The target is a bacterial amino acid ABC transporter ATP-binding protein.

Target sequence: MSAISTDLVTVRGVRKRFGAREVLRDIDLNVSSGSITVILGTNGAGKTTLLRILGLLERADEGTVIYDGIVPSVSTVTYGASTASPAQDKRYLPLRRQMLLAFQHPAIFSGSVLSNVTYGLELRGISRADAEERSMAALRDAGIAERAHQHASSLSGGEAARLSVARALALQPPLLLLDEPSASLDPYGTKLLEDLLLHMRDDLGMTAVVVTQDIFEARRVADQVAFLHEGRIIEQAPRDTFFSHPRDDRTRRFVAGELLV

Starting nanobody, numbered sequentially along its chain: EVQLVESGGGLVQPGRSLTLSCAASGFTVDGKNVGWYRQAPGKQRELVAAIQPNVYHYADSVKGRFTISRDNAKNSIYLQMNSLRPEDTALYYCALAEKFPRELDESNFDYWGQGTQVTVSS

This is the structural model for those sequences.
């Protein structure tokens, strides 16, 4: 029987060193299309570095990352000692433009709230008229359309979180990469983000990778969970299996709230 | 009303290429789930390729040889078929779903074309 591949991103054997410190130590990871994959780990485990490598903003020293389904052809990036940074390689620009990487503290640019959403669409070649229409719809869905024509610098922290969500809704990238997206949010902003992640998965078919140390967020939104510890993925499993029947003692202890140092 | 019209089928020799087109009317293909299915004689209809809405899926038997694409300006979807084999012989259907189907089962697609025949033979 012919089967449709559902792994949007496949990471095999990825290693990364900064000077003497090996941050990633033989990473394997599968990211299923249409799913929310949560990478759990403490600070210093390598989460941000891994996310930047996935987003083609950072090169790995070794390994392979396969992107299957983001652009019409399968794209394989194989890293070695002579591999140039993918961030500077024009061959990967079409692929990079299909991913949205959002860090914990999103940039807010001078100008209106609306222009802060349209900017990313216009950079991707969408006409101004279409970009404005999509951006207004996204601002309505994020609950800040009444702020659209106000200066973005006037937004509260909670409203800035809604702006970040509006950007993701407007772009609708095949792959959304989120670095600690709830860390600076109040409880209302966290609930909003989580509800919109679920909406984007369920109704828009978007794929997300979320790095966080928040176990409860993983319980609420994840389809798959991967435990990153000291530069290694200790295990990856469906959410319910990961929390109820962890295969590795380190995972079991982490889920139970035990300190692994 | 939604109408999907396939074209571009025909008889080709093994190893050759063919491009199928599907023109949509009454519904925009932008932001929608679109796909190509095929049915060989005596076989069940099977998925060939799909876009959901911006993610590309291929059956294992065609991966690397076939490419699905969407042209929002022309409201059309295409299937580029390279290195054709006799087992690719089938009636090819264009399909569209309004809502995201979590499974690419054919029952989750709402609108279908009449099909275009592709025959690969010596």
């Amino acid at each position: 029987m012919s089967a449709i591949s559902t792994d949007l991103v496949t990471v095999r054997g990825v290693r990364k060193r900064f000077g003497a410190r090996e941050v990633l130590r033989d990473i394997d990871l599968n990211v299923s299309s249409g799913s929310i994959t949560v990478i759990l780990g403490t600070n210093g485990a390598g989460k941000t570095t891994l996310l930047r490598i996935l987003g083609l903003l950072e090169r790995a020293d070794e390994g392979t990352v396969i992107y299957d389904g983001i652009v019409p052809s399968v794209s394989t990036v194989t890293y070695g000692a002579s591999t140039a940074s993918p961030a500077q390689d024009k061959r990967y620009l079409p692929l990079r433009r299909q991913m949205l990487l959002a860090f914990q503290h999103p940039a807010i640019f001078s100008g209106s709230v609306l222009s802060n959403v349209t900017y990313g669409l216009e950079l991707r070649g969408i006409s101004r008229a279409d970009a404005e229409e999509r951006s207004m719809a996204a601002l309505r869905d994020a609950g800040i359309a009444e702020r659209a024509h106000q200066h973005a610098s006037s937004l509260s922290g909670g409203e800035a979180a809604r702006l970040s969500v509006a950007r993701a809704l407007a772009l609708q990238p095949p792959l959304l990469l989120l670095d600690e997206p709830s860390a600076s949010l109040d409880p209302y902003g966290t609930k909003l983000l989580e509800d919109l992640l679920l909406h984007m998965r369920d109704d828009l078919g978007m794929t997300a990778v979320v790095v966080t140390q928040d176990i409860f967020e993983a319980r609420r939104v994840a389809d798959q969970v991967a435990f990153l510890h000291e530069g290694r993925i200790i295990e990856q499993a469906p959410r319910d299996t990961f929390f109820s029947h962890p295969r590795d003692d380190r995972t079991r202890r982490f889920v139970a709230g035990e300190l692994l140092v | 009303e939604v109408q999907l019209v396939e074209s571009g089928g025909g008889l080709v020799q093994p190893g050759r290429s063919l491009t199928l087109s599907c023109a949509a009317s009454g519904f925009t293909v932008d932001g929608k789930n679109v796909g190509w299915y095929r049915q060989a004689p005596g076989k069940q209809r099977e998925l060939v390729a799909a876009i959901q809405p911006n993610v590309y899926h291929y059956a294992d038997s065609v991966k690397g040889r076939f490419t699905i694409s969407r042209d929002n300006a022309k409201n059309s979807i295409y299937l580029q078929m390279n290195s054709l084999r006799p087992e690719d012989t089938a009636l090819y259907y264009c399909a569209l779903a309004e809502k995201f189907p979590r499974e690419l089962d054919e029952s989750n697609f709402d609108y279908w074309g009449q099909g275009t025949q592709v025959t690969v033979s010596s």

All structures and binding effects described here were predicted by computation, and none was measured.

The first variant combined Gly31→Arg in CDR1 with Phe100→Tyr in CDR3 and ranked higher than the starting nanobody. Glycine had made no lasting contact, whereas arginine lay against the target's helical Arg134, despite their like charges. Tyrosine kept phenylalanine's contact with target Gly205 and also reached Asp203 and Leu204 in the adjoining helix. This comparison could not separate the mutations, and both were carried into the reference, the best design so far.

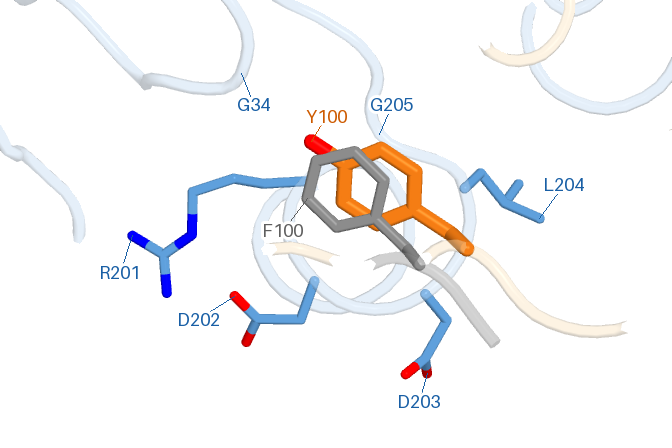
Phe100→Tyr is shown near target Gly34 and Arg201 through Gly205, with the old side chain gray, the new one orange and target residues blue. Each close-up shows one of several predicted models, with close polar atoms joined by dashes; the text follows the consensus of the predictions, so the two can differ.

Pro101→Ser in CDR3 was predicted to stabilize the complex and joined the reference. Neither residue touched the target steadily, but binder Tyr100 gained contact with target Asp202, and binder Val55 with target Leu8. Binder Arg102 lost both its salt bridge to Asp202 and its proximity to the target's positive Arg201. Removing the rigid proline may have let the loop settle differently.

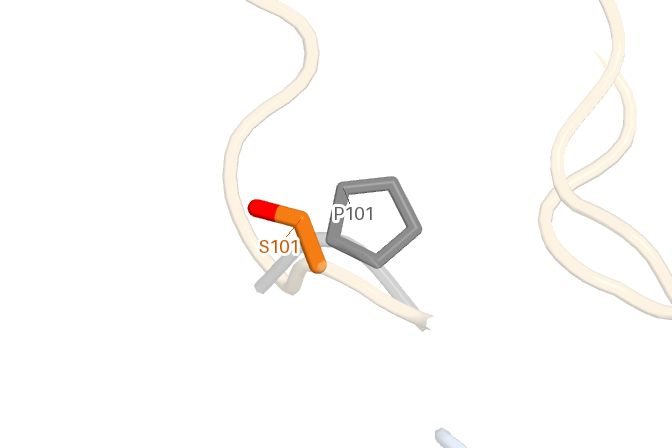
Pro101→Ser is shown with no target residue close enough to draw.

Tyr56→Leu in CDR2 ranked lower and was dropped. Leucine preserved the backbone hydrogen bond to target Gly69 and the packing against Gly69, Val71 and Pro72, but missed Ile70. Binder Tyr58 also lost its hydrogen bond to the Pro72 backbone. A broad aromatic ring probably covered this target loop better than a shorter, branched side chain.

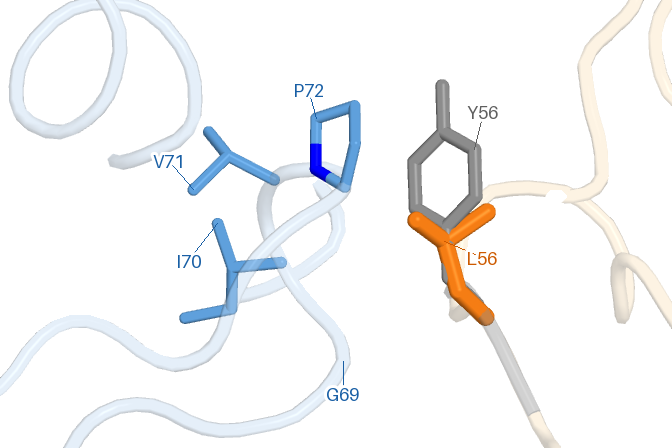
Tyr56→Leu is shown beside target Gly69, Ile70, Val71 and Pro72.

With Lys32→Arg in CDR1, the ranking was essentially unchanged, so lysine stayed. The mutation conserved the positive charge, and neither side chain made a persistent contact with the target.

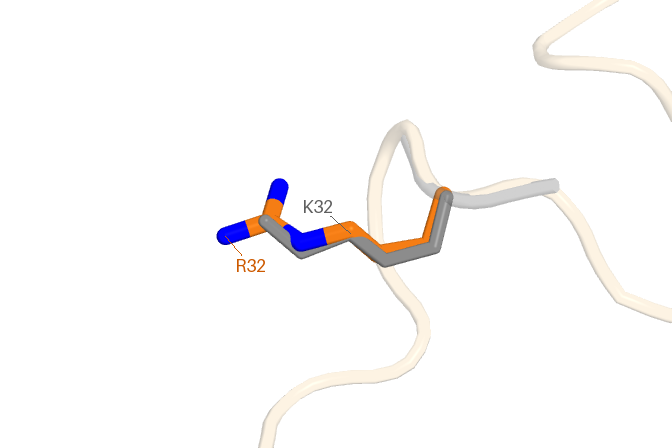
Lys32→Arg appears without any target residue in drawing range.

Together, the CDR2 mutations Asn54→His and Tyr56→His were expected to hurt binding and were not kept. His54 still rested on target Pro174 but lacked asparagine's hydrogen bond to the target's Gln172 backbone. His56 added a hydrogen bond to target Gly69 while losing Ile70, and binder Val55 slipped off Pro174. New contacts, including binder Pro53 with target Leu204, apparently did not compensate, though either mutation could have been responsible.

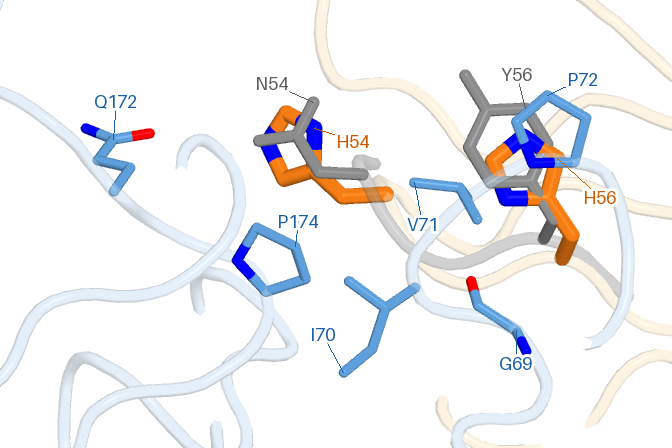
Asn54→His and Tyr56→His are shown with target Gly69 through Pro72, Gln172 and Pro174.

Leu104→His in CDR3 ranked about level with the reference and was set aside. Leucine had only grazed target Ser2, while histidine packed against Ile4 in the same N-terminal loop. Elsewhere, binder Pro53 met target Leu204, and binder Arg102 approached the like-charged target Arg201. Additional contacts thus brought no net predicted benefit.

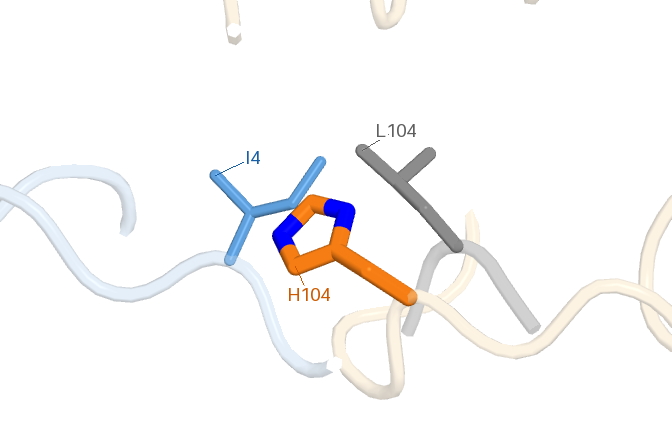
Leu104→His is shown next to target Ile4.

The CDR3 pair Arg102→Glu and Glu103→Leu ranked far lower and was discarded. In the reference, Arg102 hydrogen-bonded to the backbone of target Ser33 and Gly34 and lay against Gly34, while Glu103 merely brushed target Ser2. The variant could not be placed reliably on the target, leaving its contacts unknown. Glutamate cannot donate hydrogen bonds as arginine does, which offered one possible explanation.

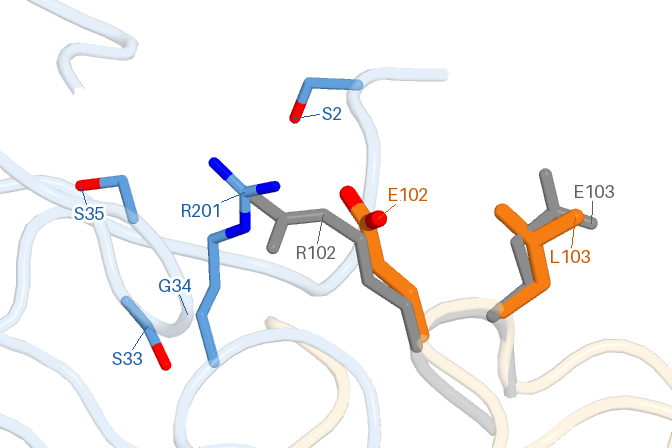
Arg102→Glu and Glu103→Leu are shown with target Ser2, Ser33 through Ser35, and Arg201.

Ala59→Pro in CDR2 with Asp105→Met in CDR3 was expected neither to help nor to hurt, and the reference stood. Proline gained packing against target Ile4, and methionine, like aspartate, only skimmed the target's N terminus. Binder Tyr58 lost its hydrogen bond to target Pro72, and binder Tyr100 lost contact with target Leu204, so gains and losses may have cancelled.

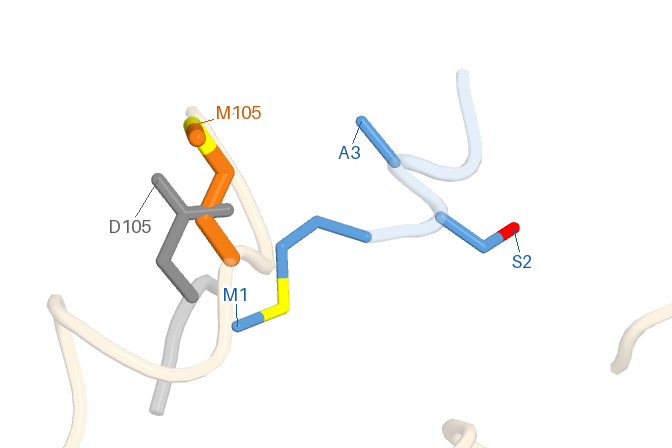
Asp105→Met is shown near target Met1, Ser2 and Ala3.

The CDR1 reversion Arg31→Gly was predicted to destabilize the complex, so arginine remained. Glycine gave up the contact with target Arg134, and this single mutation showed that Arg31 contributed in its own right. Two arginines can stack their flat guanidinium groups, and packing here plausibly outweighed charge repulsion.

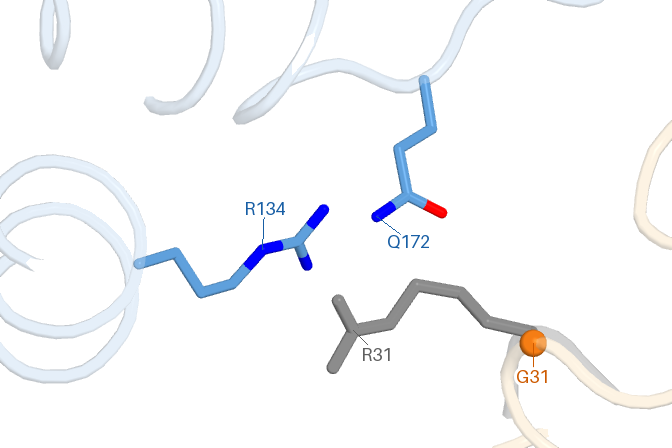
Arg31→Gly is shown with target Arg134 and Gln172.

Tyr100→Met in CDR3 was expected to hurt binding greatly and was rejected. Tyrosine had covered target Asp202 through Gly205, whereas methionine touched only Leu204. Binder Val55 also lost target Leu8, while binder Arg102 regained its salt bridge to Asp202 along with its closeness to target Arg201. The end of this helix seemed to suit a broad, rigid ring better than a flexible chain.

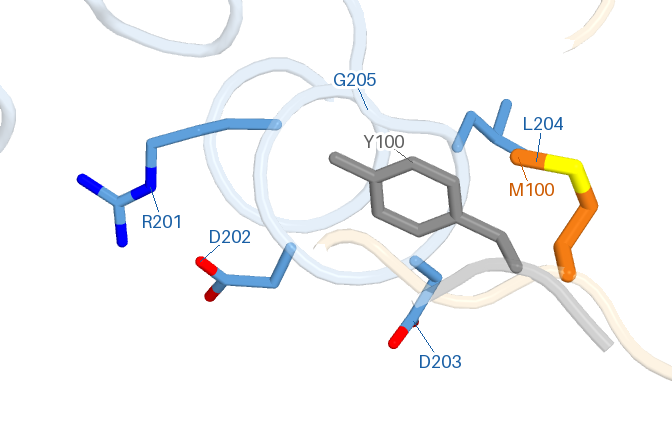
Tyr100→Met is shown against target Arg201 through Gly205.

Pairing His57→Trp in CDR2 with Tyr100→Met also ranked far lower, and neither was retained. His57 had packed against target Ile4, and Tyr100 against the helix end, but no dependable binding arrangement emerged for the variant. Because methionine alone had already carried a large penalty, the effect of the bulky tryptophan remained unclear.

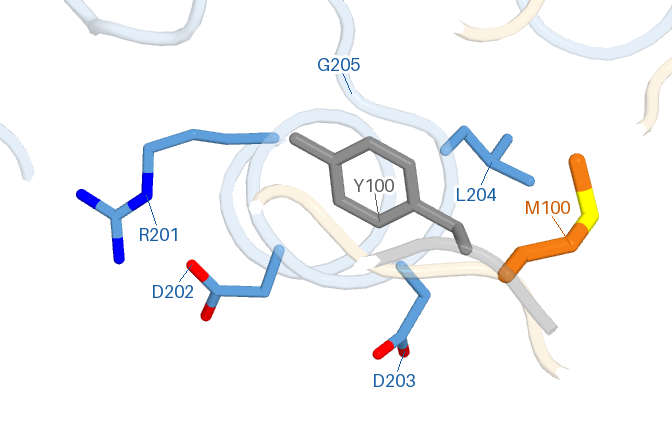
Tyr100→Met from the paired variant is shown with target Arg201 through Gly205.

A variant with Val55→Asn in CDR2 and Leu104→Gly in CDR3 ranked lower and went no further. Valine had nestled among target Leu8, Gly69 and Pro174. Asparagine kept only Leu8 of these, while forming hydrogen bonds to target Ser33 and Thr207. Binder position 104 stayed at the fringe of the interface. Burying an amide costs it bonds to water, so this largely nonpolar site may have preferred valine, although added flexibility from glycine could also have mattered.

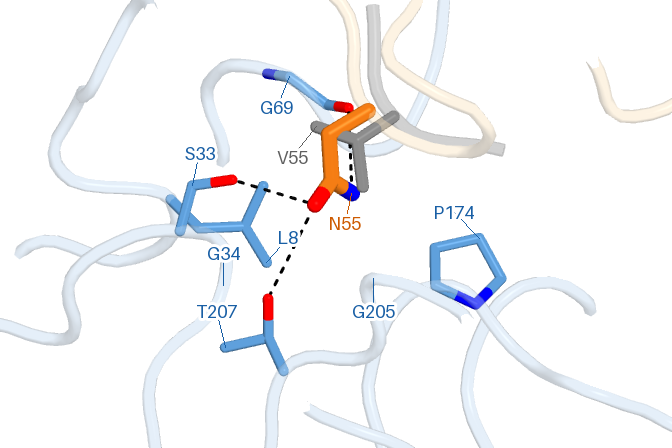
Val55→Asn is shown among target residues including Leu8, Ser33, Gly69, Pro174 and Thr207.

Asp30→Leu in CDR1 with Tyr58→Glu in CDR2 was predicted to destabilize the complex severely, leaving the reference in place. Leucine lost aspartate's faint contact with target Arg134. Glutamate scarcely reached target Pro72 and lacked tyrosine's hydrogen bond to its backbone, and binder Tyr56 lost target Ile70. A looser hold on that loop was a plausible cause, but the same hydrogen bond had vanished earlier without a net penalty, so its loss was probably only part of the explanation.

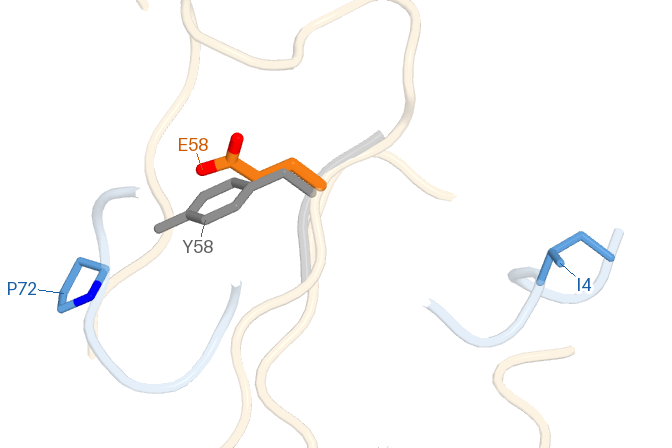
Tyr58→Glu is shown with target Ile4 and Pro72.

Asn33→Thr in the binder's CDR1 was expected to help and entered the reference. Neither side chain engaged the target consistently, but binder Pro53 gained packing against target Leu204. The β-branched threonine may have supported neighboring CDR2. That contact had also appeared in variants that ranked no higher, however, so it did not fully explain the gain.

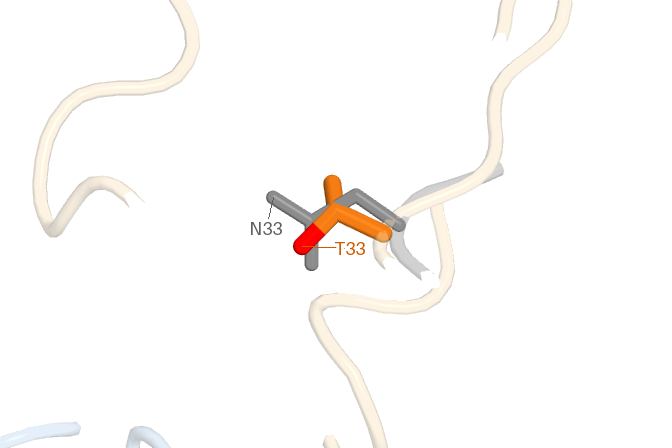
Asn33→Thr is shown with no target residue near enough to include.

The CDR2 mutations Gln52→Asn and His57→Asn together ranked higher, and both were kept. Position 52 had no regular target contact before or after. His57 had lightly touched target Ile4, Thr6 and Ser33, while the smaller Asn57 brushed only Ile4. Binder Arg102 even lost its hydrogen bond to target Gly34, so the contacts did not account for the improvement.

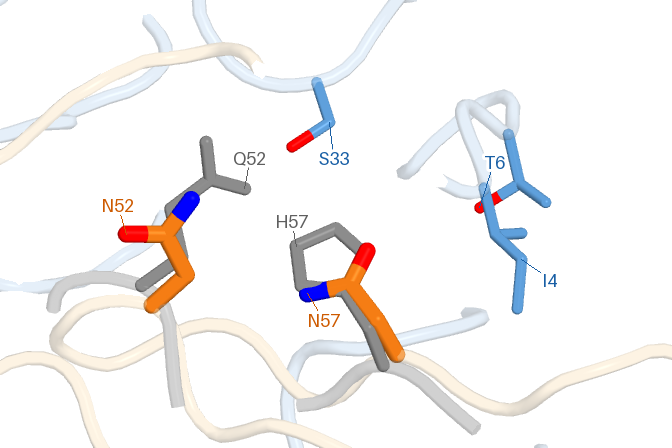
Gln52→Asn and His57→Asn are shown near target Ile4, Thr6 and Ser33.

Tyr100→Lys with Arg102→Ser in CDR3 ranked far lower and was not adopted. In this reference, tyrosine contacted target Asp202, Asp203 and Gly205. Lysine lay against Asp203, Leu204 and Gly205 but formed no salt bridge with either aspartate. The short serine lost arginine's hydrogen bond to target Ser33 and its packing against Gly34, and binder Pro53 left Leu204. Losing the ring, arginine's reach, or both probably loosened CDR3's hold.

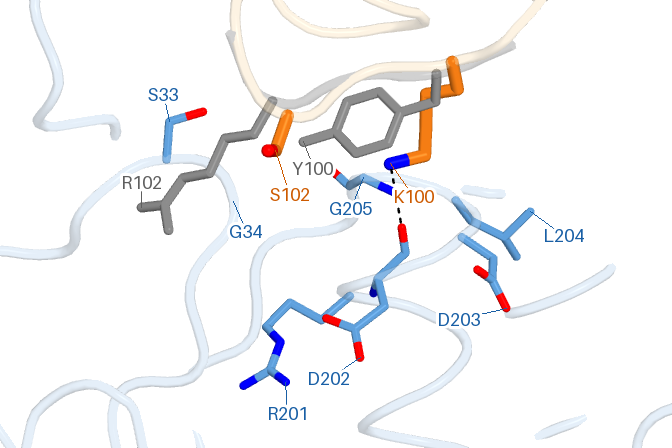
Tyr100→Lys and Arg102→Ser are shown with target Ser33, Gly34 and Arg201 through Gly205.

The best design overall carried Gly31→Arg, Asn33→Thr, Gln52→Asn, His57→Asn, Phe100→Tyr and Pro101→Ser. It ranked far higher than the starting nanobody, and its interface was predicted with confidence.

Final sequence: EVQLVESGGGLVQPGRSLTLSCAASGFTVDRKTVGWYRQAPGKQRELVAAINPNVYNYADSVKGRFTISRDNAKNSIYLQMNSLRPEDTALYYCALAEKYSRELDESNFDYWGQGTQVTVSS

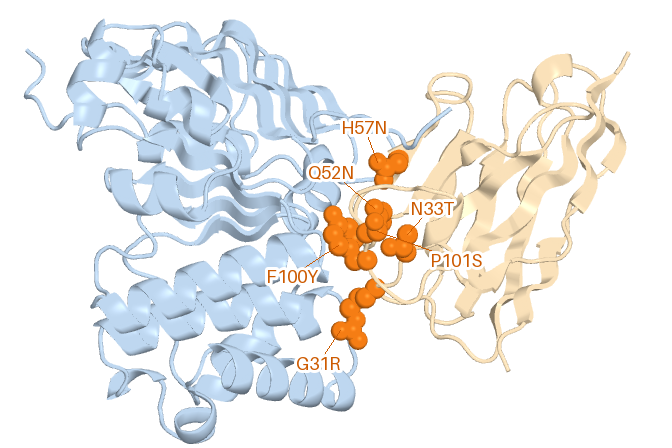
The whole final complex is shown with the target pale blue, the binder pale orange and side chains that differ from the start as orange spheres.

Against this target, the predictions favored an interface carried mainly by CDR2 and CDR3. In CDR2, that meant nonpolar Val55 among target Leu8, Gly69 and Pro174, aromatic Tyr56 along target Gly69 through Pro72, and Asn54 and Tyr58 hydrogen-bonding to the target backbone. In CDR3, it meant the Tyr100 ring at the helix end around target Asp203, and a long hydrogen-bond donor, Arg102, reaching target Ser33. Binder Arg31 added packing against target Arg134, binder Pro53 met target Leu204, and framework Lys63, never varied, formed a salt bridge with target Asp68. Small polar binder residues with little or no direct contact were also favored: Thr33, Ser101, and Asn52 paired with Asn57. The predictions argued against leucine at binder position 56, glycine at 31 and especially methionine at 100, and against the paired mutations that replaced Asn54, Val55, Tyr58 or Arg102.